The target is the CheW protein from Burkholderiales.

Target sequence: MSKSAEFITFYLGDFFFGIIATDVMELNRDLKITPVPKSPKTIRGIVNLRGEIVPAINMHERFKLDSSCPEDGSISIILQSGNLTIAALVDDVGEIIALHQDTFEPPPKNFPETSKELIVGVHKLPNRLLLIVDAKRIASDLTQPQYLHQPEQALLALQQ

Starting nanobody binder, numbered sequentially along the chain: QVQLVESGGGLVQAGGSLRLSCTASGYLFFLYQMAWYRQAPGKERELVAAINKYGKTNYADSVKGRFTISRDNTKNTVSLQMDSLKPEDTAVYYCNARARVVLSNEEKNFWGQGTQVTVSS

All structures and binding effects here are computed predictions, and none of these binders has been made or tested.

## Round 1: positions 30, 54 and 101

What follows from changing the binder's phenylalanine 30 to alanine, tyrosine 54 to phenylalanine and valine 101 to leucine? A large predicted loss, so the starting design remains the parent sequence. In the parent, Phe30 rests against target Leu27, Ile75 and Val93, Tyr54 hydrogen-bonds to target Asp92, and Val101 lies along target Ile96 to Ala98. The variant cannot be placed reliably, and no single swap can be blamed.

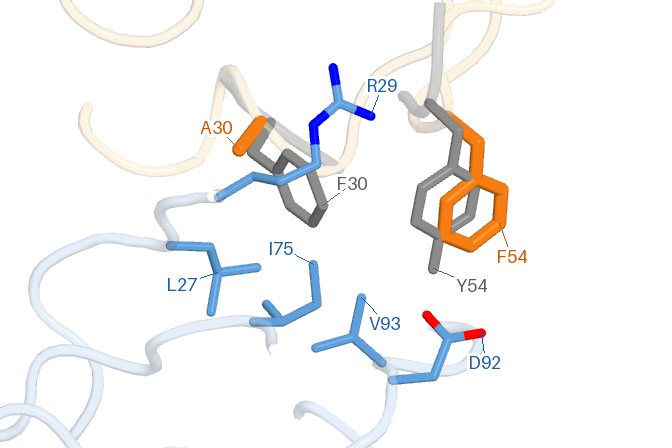
Phenylalanine 30 to alanine and tyrosine 54 to phenylalanine, overlaid on the parent pose near target Leu27, Asp92 and Val93, with old side chains gray, new ones orange and target residues blue. Only one of the repeated predictions is pictured each time, with dashes for its possible hydrogen bonds; the description keeps to bonds found in a majority of the models.

## Round 2: positions 30, 54 and 104

How about phenylalanine 30 to tyrosine, tyrosine 54 to serine and serine 104 to leucine? This is a much poorer predicted binder and is dropped. The parent's Ser104 only grazes target Ala98, so disturbing the contacts of binder positions 30 and 54 may matter more, but the variant's placement is too uncertain to tell.

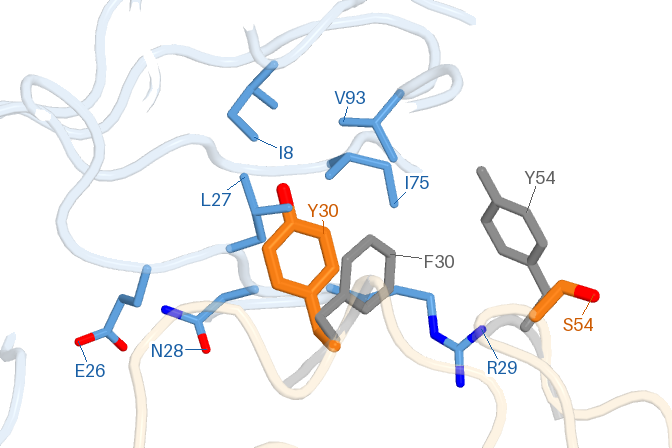
Phenylalanine 30 to tyrosine and tyrosine 54 to serine, overlaid on the parent pose near target Leu27, Arg29 and Val93.

## Round 3: position 30

What does phenylalanine 30 to proline do alone? Predicted binding hardly changes, and the parent stays. Binder Pro30, in CDR1, keeps target Leu27 but gives up Ile75 and Val93, suggesting that the aromatic ring is dispensable here.

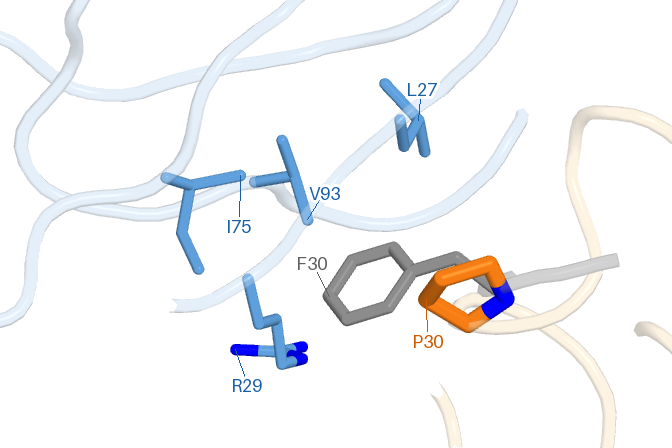
Phenylalanine 30 to proline, beside target Leu27, Ile75 and Val93.

## Round 4: positions 28 and 30

What happens with leucine 28 to arginine and phenylalanine 30 to leucine? The pair is expected to hurt badly and is discarded. The parent's Leu28 sits against target Ile8, Val24 and Leu27. A charge may suit that greasy patch poorly, though the swaps are not separated and no dependable complex emerges.

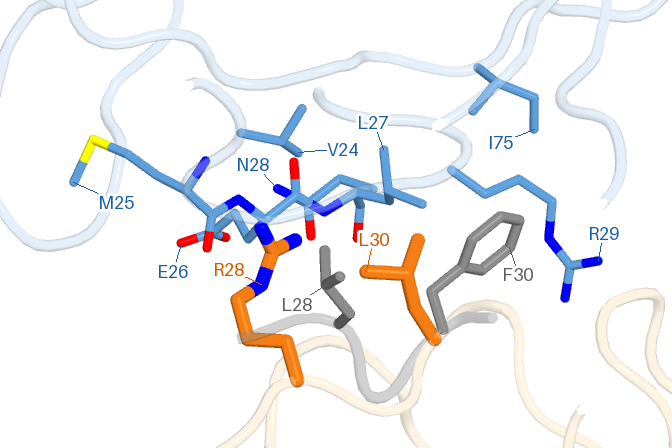
Leucine 28 to arginine and phenylalanine 30 to leucine, overlaid on the parent pose near target Val24 and Leu27.

## Round 5: positions 31, 102 and 103

What comes of leucine 31 to methionine, valine 102 to phenylalanine and leucine 103 to tyrosine? The prediction is about level, so the parent stands. Binder Met31 trades target Leu27 for Glu95, and Tyr103 reaches beyond target Ile97 to Leu125 and Pro126, while binder Phe30 shifts off Ile75 and Val93. Binder Phe102 keeps the backbone hydrogen bonds to target Ile96 and Ala98, which need no particular side chain.

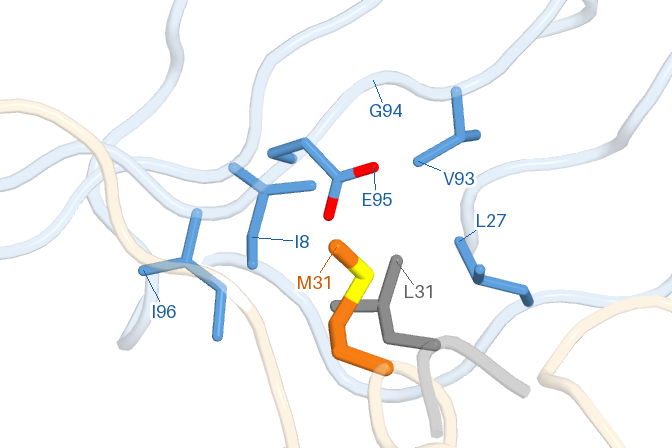
Leucine 31 to methionine, among target Ile8, Leu27, Val93, Glu95 and Ile96.

## Round 6: position 53

How does lysine 53 to methionine fare? It is a poorer predicted binder and is set aside. The parent's Lys53, in CDR2, hydrogen-bonds to the backbone of target Val93, whereas methionine merely brushes that residue. Losing the side-chain donor is the likely cost.

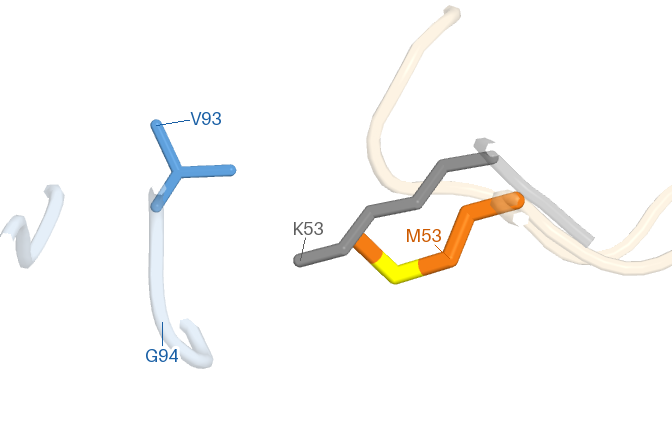
Lysine 53 to methionine, beside target Val93 and Gly94.

## Round 7: positions 53 and 103

And lysine 53 to arginine with leucine 103 to phenylalanine? The pair gives a predicted gain and becomes the parent. Binder Arg53 preserves the hydrogen bond to target Val93, and Phe103, in CDR3, extends the hydrophobic contact from target Ile97 to Leu99 and Leu125. Either swap could be responsible.

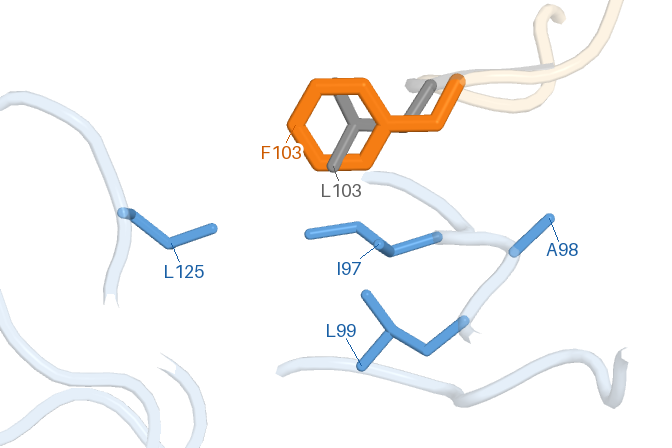
Leucine 103 to phenylalanine, beside target Ile97, Leu99 and Leu125.

## Round 8: positions 27, 53 and 100

What about tyrosine 27 to valine, arginine 53 to valine and arginine 100 to tyrosine? They bring a heavy predicted loss and are not kept. In the parent, Tyr27 lies against target Met25 and Glu26, Arg53 bonds to target Val93, and Arg100 forms a salt bridge with target Glu95. The variant has no trustworthy placement, but losing the donor at 53 may contribute, as in round 6.

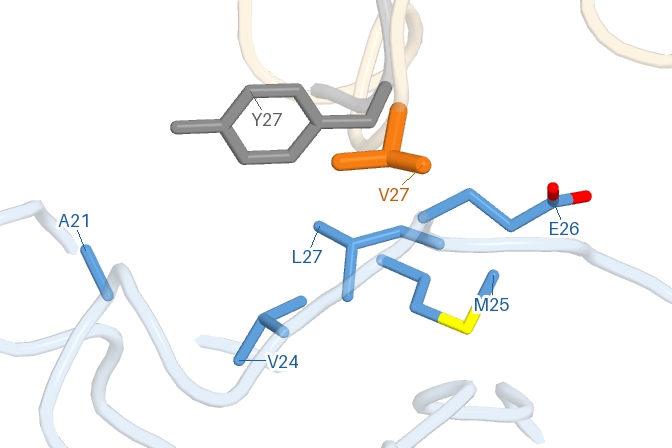
Tyrosine 27 to valine, overlaid on the parent pose near target Met25, Glu26 and Leu27.

## Round 9: position 27

Does tyrosine 27 to asparagine make a difference? Predicted binding is essentially unchanged, and the parent remains. Binder Asn27 still touches target Met25, but exchanges the Glu26 contact and a backbone bond with Leu27 for a hydrogen bond to the Val24 backbone, apparently an even trade.

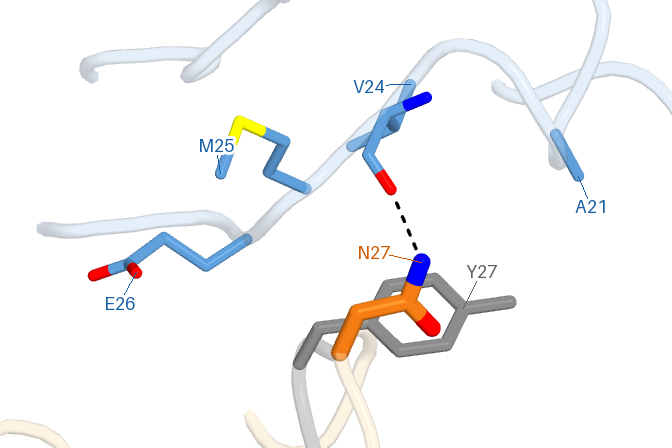
Tyrosine 27 to asparagine, beside target Val24, Met25 and Glu26.

## Round 10: positions 27, 31 and 103

What if tyrosine 27 to asparagine joins leucine 31 to phenylalanine and phenylalanine 103 to leucine? This is a better predicted binder, and all three swaps enter the parent. Binder Phe31 adds target Ile8 and Glu95 to the Leu27, Val93 and Ile96 that leucine reached. Binder Asn27 bonds to the backbone of target Ala21 and Val24, Leu103 retains only target Ile97, and Arg53 replaces Arg100 as the partner of target Glu95. Fuller filling of the hydrophobic patch by Phe31 is a plausible cause, though it is not isolated.

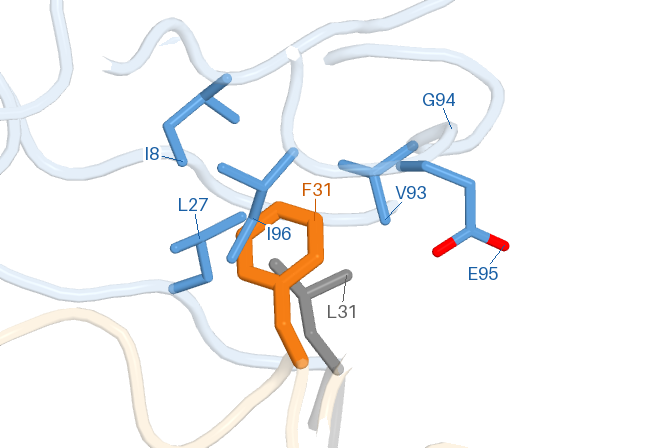
Leucine 31 to phenylalanine, among target Ile8, Leu27, Val93, Glu95 and Ile96.

## Round 11: positions 31 and 103

Where do phenylalanine 31 to glycine and leucine 103 to glutamine lead? To a steep predicted loss, leaving the parent in place. Glycine removes the ring covering target Ile8, Leu27, Val93 and Ile96, and glutamine replaces the nonpolar partner of target Ile97. Either could matter, and the complex cannot be modelled with confidence.

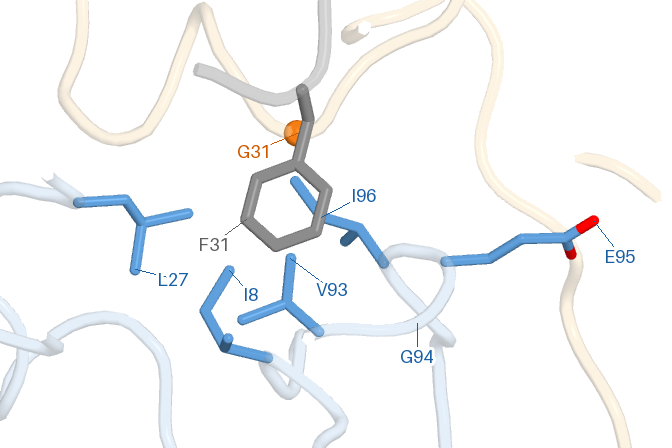
Phenylalanine 31 to glycine, overlaid on the parent pose near target Ile8, Leu27, Val93 and Ile96.

## Round 12: positions 31 and 54

What is the effect of phenylalanine 31 to histidine with tyrosine 54 to lysine? They are expected to hurt and are dropped. Binder His31 keeps the hydrophobic neighbors but loses target Glu95. Tyr54 touched target Arg29 and bonded to Asp92, while lysine finds no lasting partner, and binder Arg53 loses its links to target Gly94 and Glu95. Repulsion from Arg29 or histidine's greater polarity could be at work.

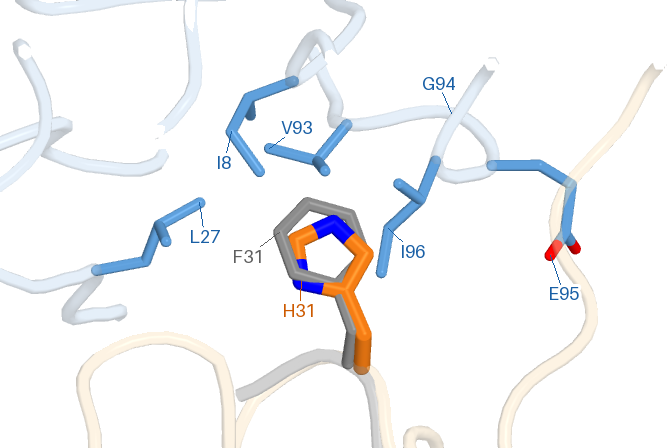
Phenylalanine 31 to histidine, among target Ile8, Leu27, Val93 and Ile96.

## Round 13: position 54

How does tyrosine 54 to aspartate perform? It is expected to help, and it joins the parent. Binder Asp54 forms a salt bridge with target Arg29 in place of tyrosine's bond to Asp92, and binder Phe30 now meets Arg29 too. The charge pairing seems to outweigh binder Arg53 losing target Glu95 and sitting close to the like-charged Arg29.

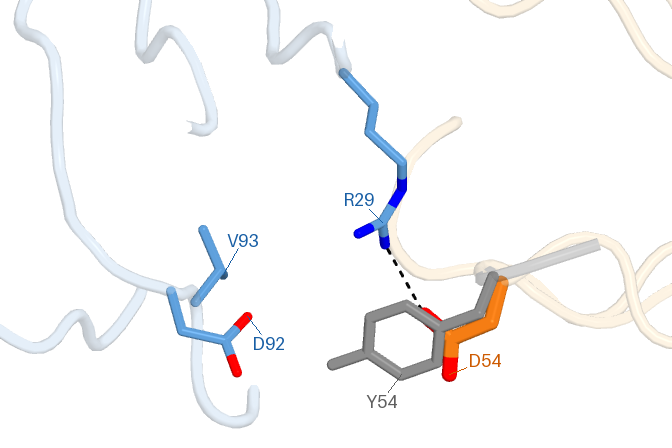
Tyrosine 54 to aspartate, beside target Arg29, Asp92 and Val93.

## Round 14: positions 53 and 54

What results from arginine 53 to glutamine and aspartate 54 to glutamate? A far poorer predicted binder, which is not carried forward. Neither new side chain holds on to the target, so the bonds to the backbone of its Val93 and Gly94 and the bridge to its Arg29 vanish. Glutamine can donate hydrogen bonds and glutamate is still acidic, so reach and geometry probably count too.

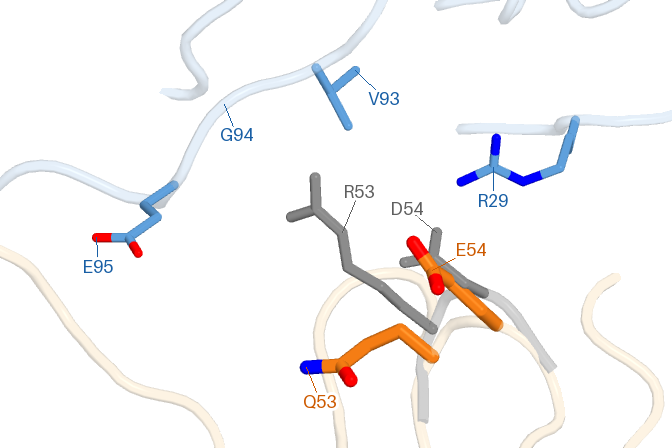
Arginine 53 to glutamine and aspartate 54 to glutamate, near target Arg29, Val93 and Gly94.

## Round 15: position 100

Does arginine 100 to lysine matter? The prediction barely moves, and the parent is retained. Both binder side chains only skim target Glu95 and Ile96, so little seems to be at stake.

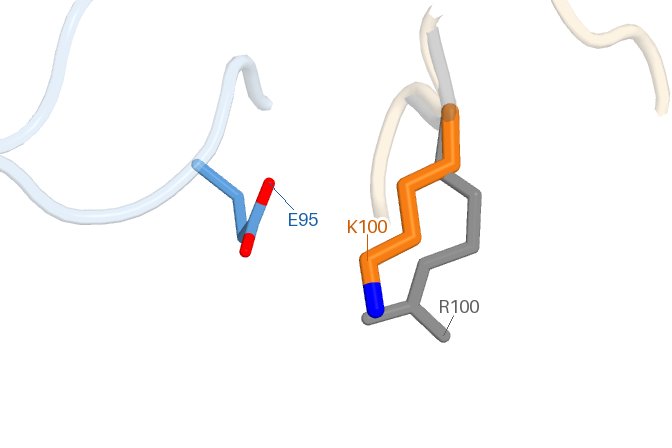
Arginine 100 to lysine, beside target Glu95.

## What the predictions favor

The best design comes from round 13. With Asn27, Phe31, Arg53 and Asp54, it is a far better predicted binder than the start, and its interface is modelled confidently.

Final sequence: QVQLVESGGGLVQAGGSLRLSCTASGNLFFFYQMAWYRQAPGKERELVAAINRDGKTNYADSVKGRFTISRDNTKNTVSLQMDSLKPEDTAVYYCNARARVVLSNEEKNFWGQGTQVTVSS

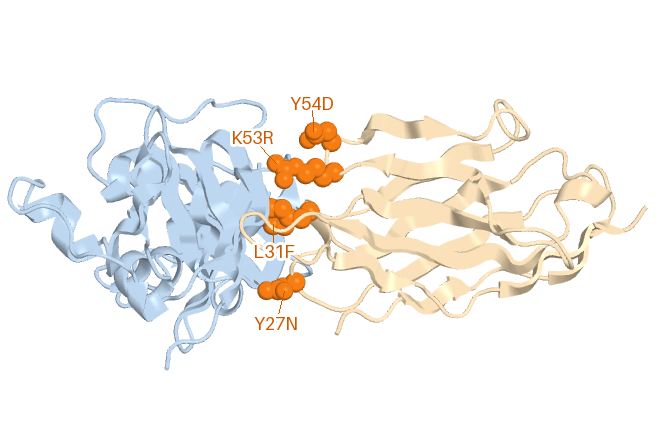
The final complex, with the target pale blue, the binder pale orange and side chains that differ from the start as orange spheres.

The predictions favor a large hydrophobic side chain at binder position 31, covering target Ile8, Leu27, Val93 and Ile96. They favor a long, basic donor at binder 53 for the backbone of target Val93 and Gly94, and aspartate at 54 opposite target Arg29. Binder residues 101 to 103, all nonpolar, follow the target strand around Ile97, with backbone bonds from 102, while binder Lys108 pairs with target Glu6.

There is some latitude at binder positions 27 (tyrosine or asparagine), 30 (phenylalanine or proline) and 100 (arginine or lysine). Avoid methionine at 53. Arginine at 28, glycine or histidine at 31, valine or glutamine at 53, lysine or glutamate at 54 and glutamine at 103 also look unfavorable, though each appears only alongside other swaps.